The starting design is a nanobody that sits against a helix of a gammaproteobacterial acylphosphatase, an enzyme that hydrolyzes acyl phosphates.

Target: MTQICQKVIVKGMVQGVGFRYHTCHEGLKLGLTGYAKNLYDGSVEVVACGDKGRVEALCEWLTQGPRTATVDSVTEEPCEQNTMYSGFEIR

Starting nanobody: EVQLLESGGGEVQPGGSLRLSCAASGFTFSDYFMSWYRQAPGKQREWVSTIWPDDETEYAESVKGRFTISRDNAKNTLYLQMSSLRAEDTAVYYCATLLPYGGDDDDYAIFYWGQGTLVTVKP

Co-folded model of the target and the binder:
Amino acid sequence: MTQICQKVIVKGMVQGVGFRYHTCHEGLKLGLTGYAKNLYDGSVEVVACGDKGRVEALCEWLTQGPRTATVDSVTEEPCEQNTMYSGFEIR
Amino acid sequence: EVQLLESGGGEVQPGGSLRLSCAASGFTFSDYFMSWYRQAPGKQREWVSTIWPDDETEYAESVKGRFTISRDNAKNTLYLQMSSLRAEDTAVYYCATLLPYGGDDDDYAIFYWGQGTLVTVKP
């Protein structure tokens, strides 16, 4: 079992449309920890930690997002793997 | 105060049926998704099913075709109809939801669990 943390930046019409709420639900379904956070530029930062295959599944889901959002891009960024999250939060 | 109270658990034979209920209070029940999770002895808690405010439903592959999630917004009650039960369905079943915390709908959210109800499928 490979535990990883992955950070992605999601751009599009993704704030104020329930994106973070749906993202946290998907993360919790997959048994992942992390967060979804609105950034000042209108994007959403998502950090997901857990089993590599399940993190990858969440990242694939993020390319579509919920029906209420329009996702233009998902960009991976380096993630520090020194933080333990107790759940999947909205920030 | 948010409360989630499960009931309806018990012992059943393989192939049997059972209906679980979750009475909810302290929030606007119809505005948020409601989920069922379960935890077998010695295992991690796993997701079972979710119902959304627009009544869309989702199921874990292990329960598709056997379990049906529903709700009654007038009674603030979530249901899980279980059929074709198997030994591997033995677990404590929890209802759960994710609710906003703070002044903004998207600012923070807290995941709430009920106390659970035990389902035992006998050999």
């Amino acid at each position: 079992m490979t535990q990883i943390c992955q950070k992605v930046i999601v751009k599009g019409m993704v704030q104020g449309v329930g994106f973070r709420y749906h993202t946290c639900h998907e993360g919790l379904k997959l048994g992942l920890t992390g967060y979804a956070k609105n950034l000042y530029d209108g994007s959403v930062e998502v950090v997901a930690c857990g089993d590599k295959g399940r993190v990858e599944a969440l990242c694939e889901w993020l390319t579509q997002g919920p029906r209420t959002a329009t996702v233009d891009s998902v960009t991976e960024e380096p993630c520090e793997q020194n933080t333990m999250y107790s759940g999947f939060e909205i920030r | 105060e948010v409360q989630l109270l499960e009931s309806g658990g018990g012992e059943v034979q393989p192939g049997g049926s059972l209906r679980l209920s979750c009475a909810a209070s302290g929030f606007t029940f119809s505005d948020y998704f409601m989920s069922w999770y379960r935890q077998a002895p010695g295992k991690q808690r796993e997701w079972v099913s979710t119902i959304w405010p627009d009544d869309e439903t989702e199921y874990a592959e292990s329960v598709k075709g056997r379990f049906t999630i529903s709700r009654d917004n007038a009674k603030n009650t979530l249901y899980l109809q279980m059929s074709s039960l198997r030994a591997e369905d033995t677990a404590v079943y929890y209802c759960a939801t994710l609710l906003p915390y703070g002044g903004d709908d998207d600012d923070y959210a807290i995941f709430y669990w009920g106390q659970g109800t035990l389902v035992t499928v006998k050999p």

With each chain numbered sequentially, the binder's Phe33, Thr50, Trp52 and Leu98 gather around the target's Tyr21 and His25. Farther along the helix, binder Phe111 meets target Leu28, while Trp47 and Glu58 meet target Lys29. All structures here are computer models, and their effects on binding are predicted, not measured. Each variant is compared with its parent, the best design so far.

Does Phe33Asp + Ser35Tyr reduce the binder's predicted affinity?

Prediction: Yes, affinity seems to decrease. In CDR1, Phe33 lies against target Tyr21 and His25, and Ser35 grazes His25. The variant has no reliable pose, perhaps because aspartate gives up aromatic packing or tyrosine crowds the helix.

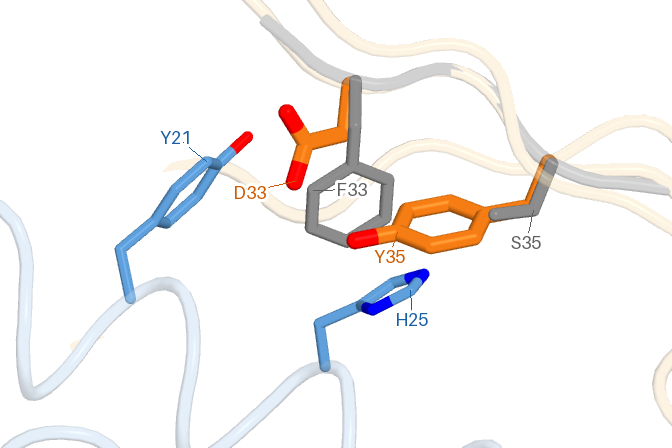
Phe33Asp + Ser35Tyr on the parent's pose, with old side chains gray, new ones orange, and target Tyr21 and His25 blue. Throughout, dashed lines are the polar contacts of just the one model drawn; the text counts only contacts that most of the models share.

Is Ser35Lys + Asp107Tyr tolerated without loss of modelled affinity?

Prediction: No, affinity is lost. The model cannot place this variant with confidence. Asp107 in CDR3 only brushes target Arg20, Ile90 and Arg91, but removing an acid and adding a lysine may suit this arginine-bearing surface poorly.

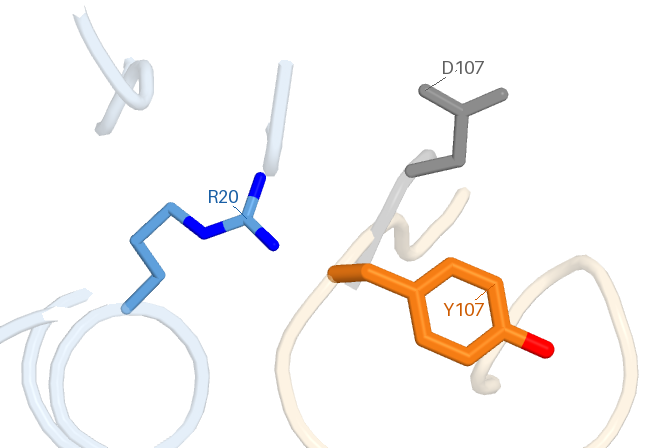
Asp107Tyr beside target Arg20.

Would Glu58Tyr + Asp106Gly make a stronger or a weaker candidate?

Prediction: Weaker, it seems. In the parent, Glu58 in CDR2 forms a salt bridge with target Lys29, and Asp106 in CDR3 makes a backbone hydrogen bond to target Arg20. No convincing pose emerges, possibly because tyrosine cannot replace the charge pair.

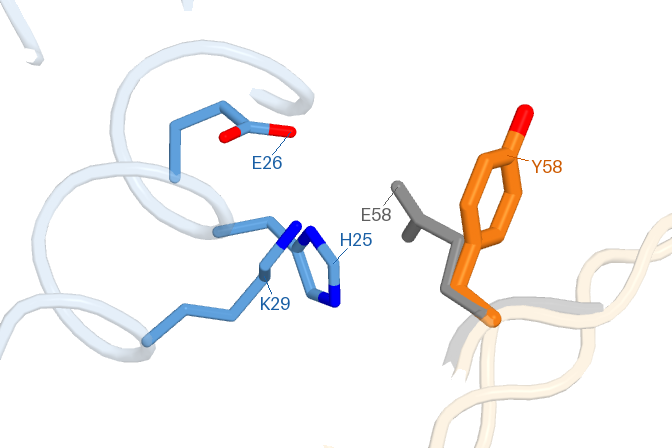
Glu58Tyr on the parent's pose, near target His25, Glu26 and Lys29.

What's the likely effect of Trp52Ser + Ala109Trp?

Prediction: Likely a loss in binding. Trp52 in CDR2 covers target Tyr21, His22 and His25, while Ala109 in CDR3 rests on target Ile90. The new pose is uncertain, but serine may leave a gap and tryptophan may not fit.

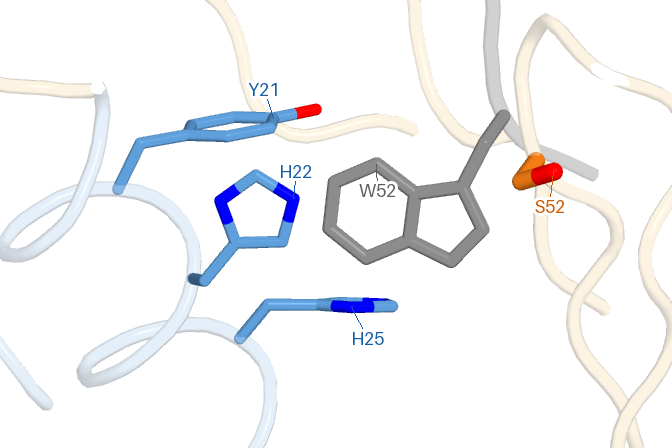
Trp52Ser with target Tyr21, His22 and His25.

How does Thr50Glu + Phe111Leu fare compared with the parent?

Prediction: It fares about equally. Glu50 in CDR2 keeps the hydrogen bond to target His25 and adds a salt bridge to Lys29, and Leu111 in CDR3 still touches target Leu28. Gains may be offset elsewhere, as target Tyr21 loses its contact with Trp52 and its hydrogen bond with Phe33. The starting design remains the parent.

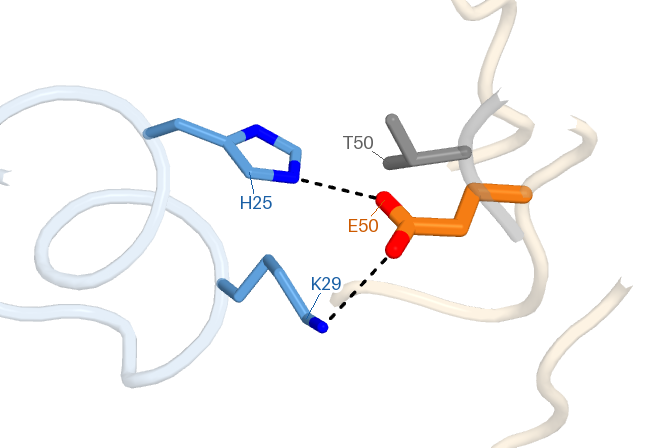
Thr50Glu with target His25 and Lys29.

Is Ser35Arg + Trp52Pro expected to hold the target more firmly?

Prediction: No, less firmly. With no dependable pose, the cause is open. Proline removes the broad ring lying on the target helix and may distort CDR2, while arginine brings bulk and charge near target His25.

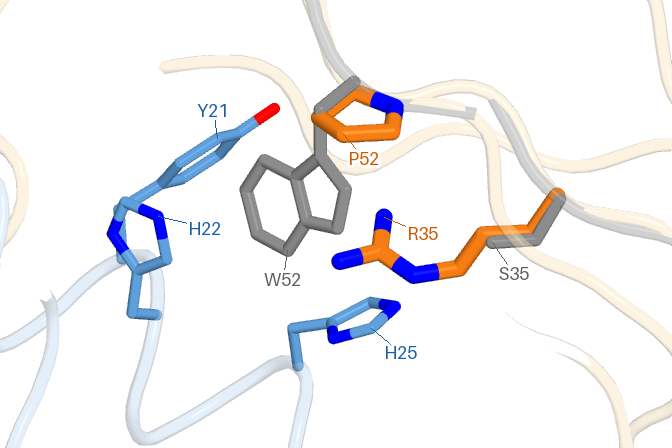
Ser35Arg + Trp52Pro on the parent's pose, near target Tyr21, His22 and His25.

Does Leu98Ala + Tyr108Trp reduce computed affinity?

Prediction: Yes, it seems to fall. In the parent's CDR3, Leu98 presses against target Tyr21 and Tyr108 against target Arg91. The variant finds no clear placement, and either shortening the first side chain or enlarging the second could spoil the fit.

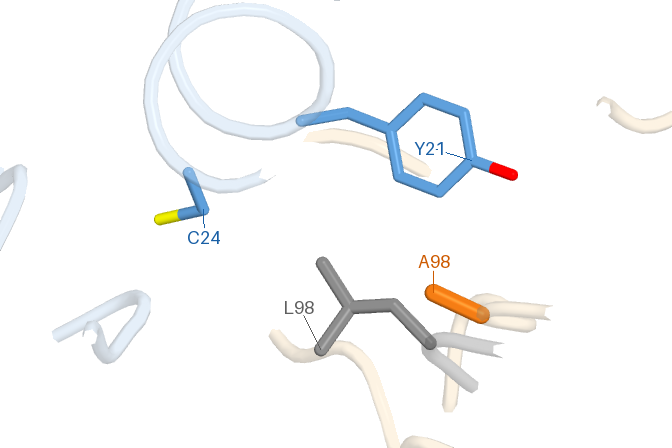
Leu98Ala with target Tyr21 and Cys24.

Is Glu58Val + Asp106Asn tolerated without loss of predicted affinity?

Prediction: No, affinity drops. Valine cannot form Glu58's salt bridge with target Lys29, whereas asparagine could in principle keep the backbone bond to target Arg20. That casts suspicion on valine, though the pose is too doubtful to confirm it.

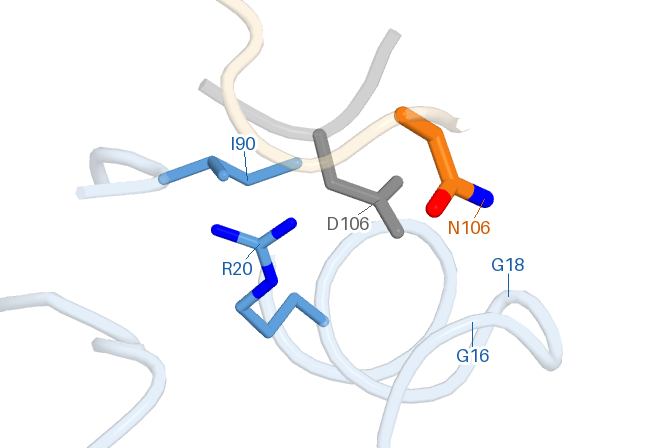
Asp106Asn with target Gly16, Gly18, Arg20 and Ile90.

Would Glu56Lys + Glu58Arg be a stronger or a weaker candidate?

Prediction: It looks weaker. These CDR2 glutamates pair with target Arg67 and Lys29, respectively. Reversing both charges probably turns attraction into repulsion, and no trustworthy pose results.

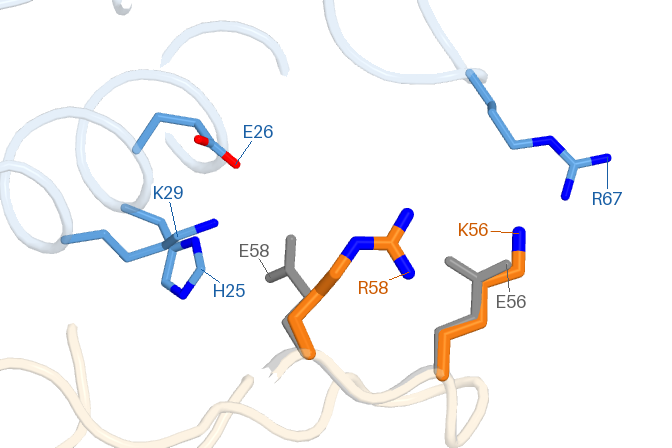
Glu56Lys + Glu58Arg on the parent's pose, near target His25, Glu26, Lys29 and Arg67.

What's the likely effect of Glu56Asp + Asp106Gly?

Prediction: Likely a gain in binding, and this variant becomes the parent. The shorter Asp56 loses steady contact with target Arg67, and Gly106 keeps the backbone bond to target Arg20, so these contacts don't explain the gain. Glycine may let CDR3 settle more comfortably. Its presence here also suggests that Glu58Tyr was the burden in their earlier pairing.

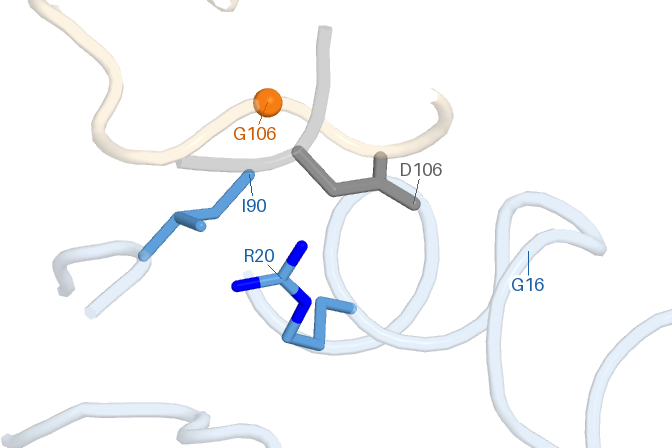
Asp106Gly with target Gly16, Arg20 and Ile90.

How does Phe33Tyr + Glu58Tyr fare against this parent?

Prediction: It fares far worse. One change adds a hydroxyl to the ring lying on target Tyr21 and His25, and the other removes the acid paired with target Lys29. Either might explain why no reliable pose appears.

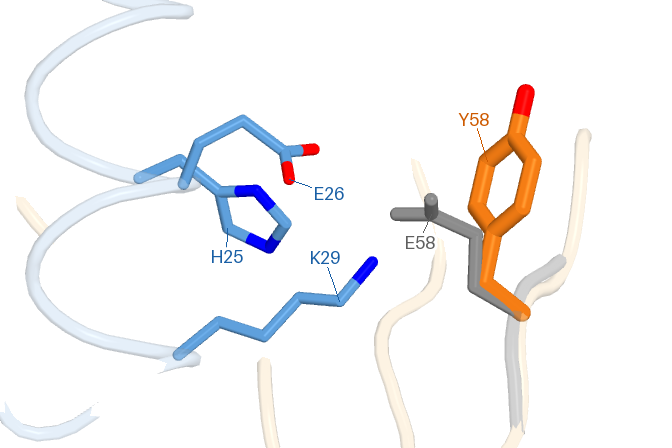
Glu58Tyr overlaid on the parent's pose, with target His25, Glu26 and Lys29.

Is Asp105Tyr + Tyr108Asp expected to leave the target more firmly bound?

Prediction: No, much less firmly. In this parent, Asp105 in CDR3 hydrogen-bonds to the backbone of target Gly16, Val17 and Gly18 and pairs with Arg20, while Tyr108 only skims target Ile90. Tyrosine probably cannot mimic that compact acid, although the variant's placement is unresolved.

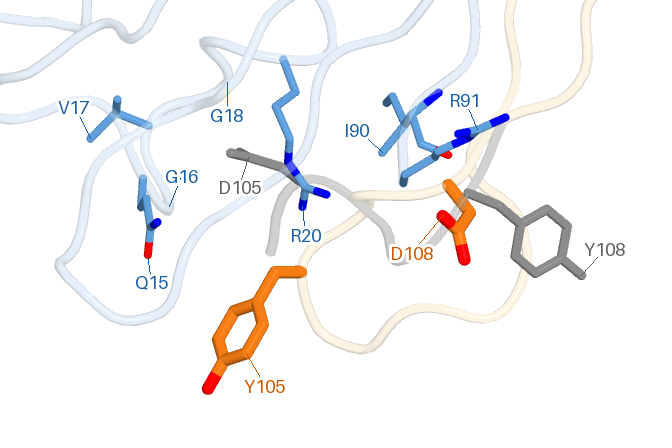
Asp105Tyr + Tyr108Asp on the parent's pose, near target Gln15 through Gly18, Arg20, Ile90 and Arg91.

Does Leu98Lys + Tyr108His reduce modelled affinity?

Prediction: Yes, it seems to fall sharply. Leu98 sits against target Tyr21 and Leu28, a hydrophobic setting where burying lysine's charge is probably costly. Without a credible pose, a contribution from His108 cannot be excluded.

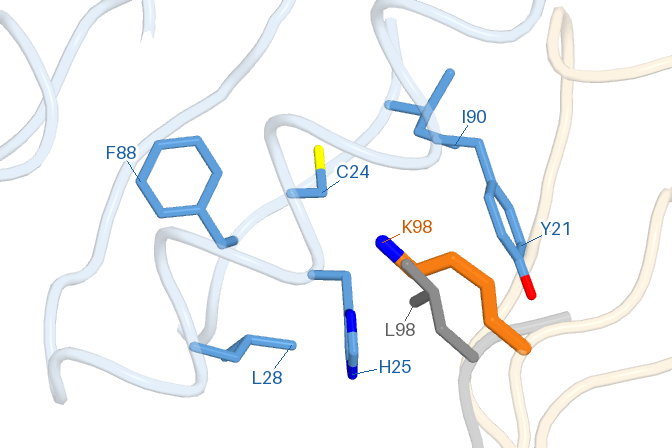
Leu98Lys among target Tyr21, Cys24, His25, Leu28, Phe88 and Ile90.

Is Pro100Tyr + Gly106Ser tolerated without loss of predicted affinity?

Prediction: Yes, and affinity even improves, so both changes carry forward. Tyr100 in CDR3 lies against target Tyr21 as proline did, perhaps offering more surface. Ser106 gives up the backbone bond and only brushes target Arg20 and Ile90. The contacts don't settle which change helps.

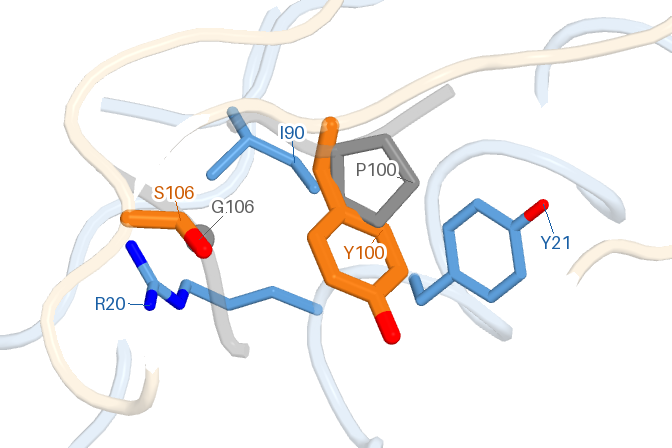
Pro100Tyr + Gly106Ser with target Arg20, Tyr21 and Ile90.

Would Tyr32Ser + Tyr100Met make a stronger or a weaker candidate?

Prediction: Much weaker, it seems. Both binder tyrosines border target Tyr21, though Tyr32 in CDR1 touches it only lightly. Losing both rings may leave that patch poorly supported, and the model finds no convincing arrangement.

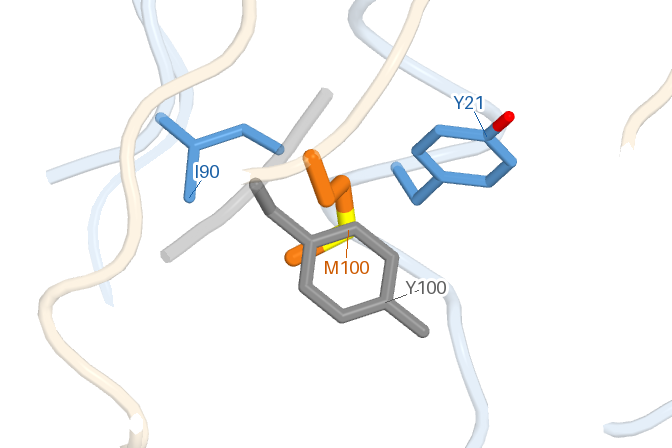
Tyr100Met with target Tyr21 and Ile90.

What's the likely effect of Leu98Ile + Tyr100Gly?

Prediction: Likely a large loss in binding. Ile98 keeps leucine's contacts and adds target Cys24, but Gly100 lets go of target Tyr21, and framework Tyr37 loses its hydrogen bond to the backbone of target Lys29. Glycine's flexibility or isoleucine's branching near the backbone may unsettle CDR3.

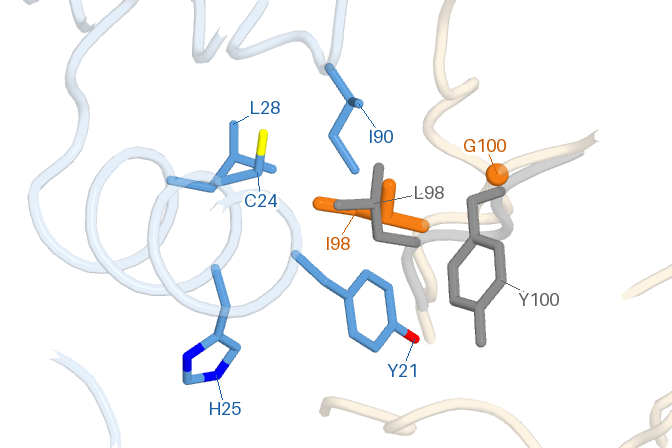
Leu98Ile + Tyr100Gly with target Tyr21, Cys24, His25, Leu28 and Ile90.

How does Tyr100Pro + Asp105Gly fare compared with the parent?

Prediction: It fares far better and becomes the new parent. Asp105 has already lost its steady target contacts in the preceding design, and neither Pro100 nor Gly105 makes any. The pose shifts: binder Leu98 trades target Leu28 and its backbone bond to Tyr21 for packing against Cys24 and Ile90, and Asp107 settles against target Arg20. Asp56 loses a salt bridge to target Arg67 that it had regained. The benefit may therefore be indirect, through a reshaped CDR3.

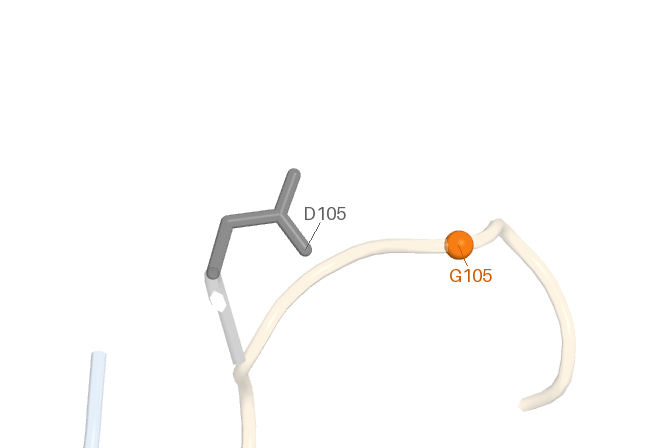
Asp105Gly, with the old binder laid onto the new pose and no target residue close enough to draw.

Is Trp52Tyr + Asp104Gly expected to hold the target more firmly?

Prediction: No, far less firmly. Tyr52 touches and hydrogen-bonds to target His25 but lacks tryptophan's reach to Tyr21 and His22. The pose shifts, and binder Phe33 and Thr50 lose their hydrogen bonds. Position 104 in CDR3 has no steady contact before or after, so the smaller ring is the likelier cause, though a loop effect is possible.

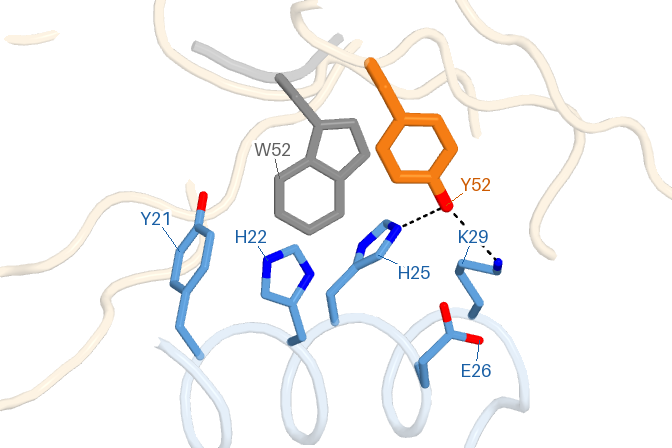
Trp52Tyr with target Tyr21, His22, His25, Glu26 and Lys29.

The best design overall carries Glu56Asp + Asp105Gly + Asp106Ser, with position 100 back at proline, and is predicted to bind far better than the start.

Final nanobody: EVQLLESGGGEVQPGGSLRLSCAASGFTFSDYFMSWYRQAPGKQREWVSTIWPDDDTEYAESVKGRFTISRDNAKNTLYLQMSSLRAEDTAVYYCATLLPYGGDGSDYAIFYWGQGTLVTVKP

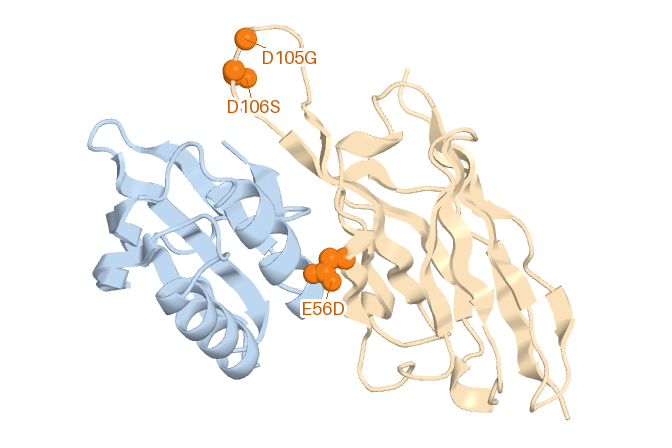
The final complex, with the target pale blue, the binder pale orange, and side chains that differ from the start as orange spheres.

For this target, the predictions favor aromatic and hydrophobic cover over its Tyr21 and His25. In the confidently modelled final interface, that means binder rings at Tyr32 and Phe33, a broad tryptophan at 52 and a leucine at 98, with a hydrogen-bonding side chain at 50. Binder Tyr37, Phe111 and Trp113 surround target Leu28, and an acid at 58 pairs with target Lys29 despite the nearby Glu26. In CDR3, Asp107 pairs with target Arg20, while residues 108 to 111 follow the target strand from Phe88 to Ile90, with the small Ala109 bonding backbone to backbone.

The predictions disfavor variants that shrink Trp52, replace Leu98 or Glu58, or put bulk at 35, although changes always come in pairs and individual blame remains an inference. The favored variants all alter CDR3 at 105 or 106, placing a small, uncharged residue there, which suggests that how this loop settles matters along with what each side chain touches.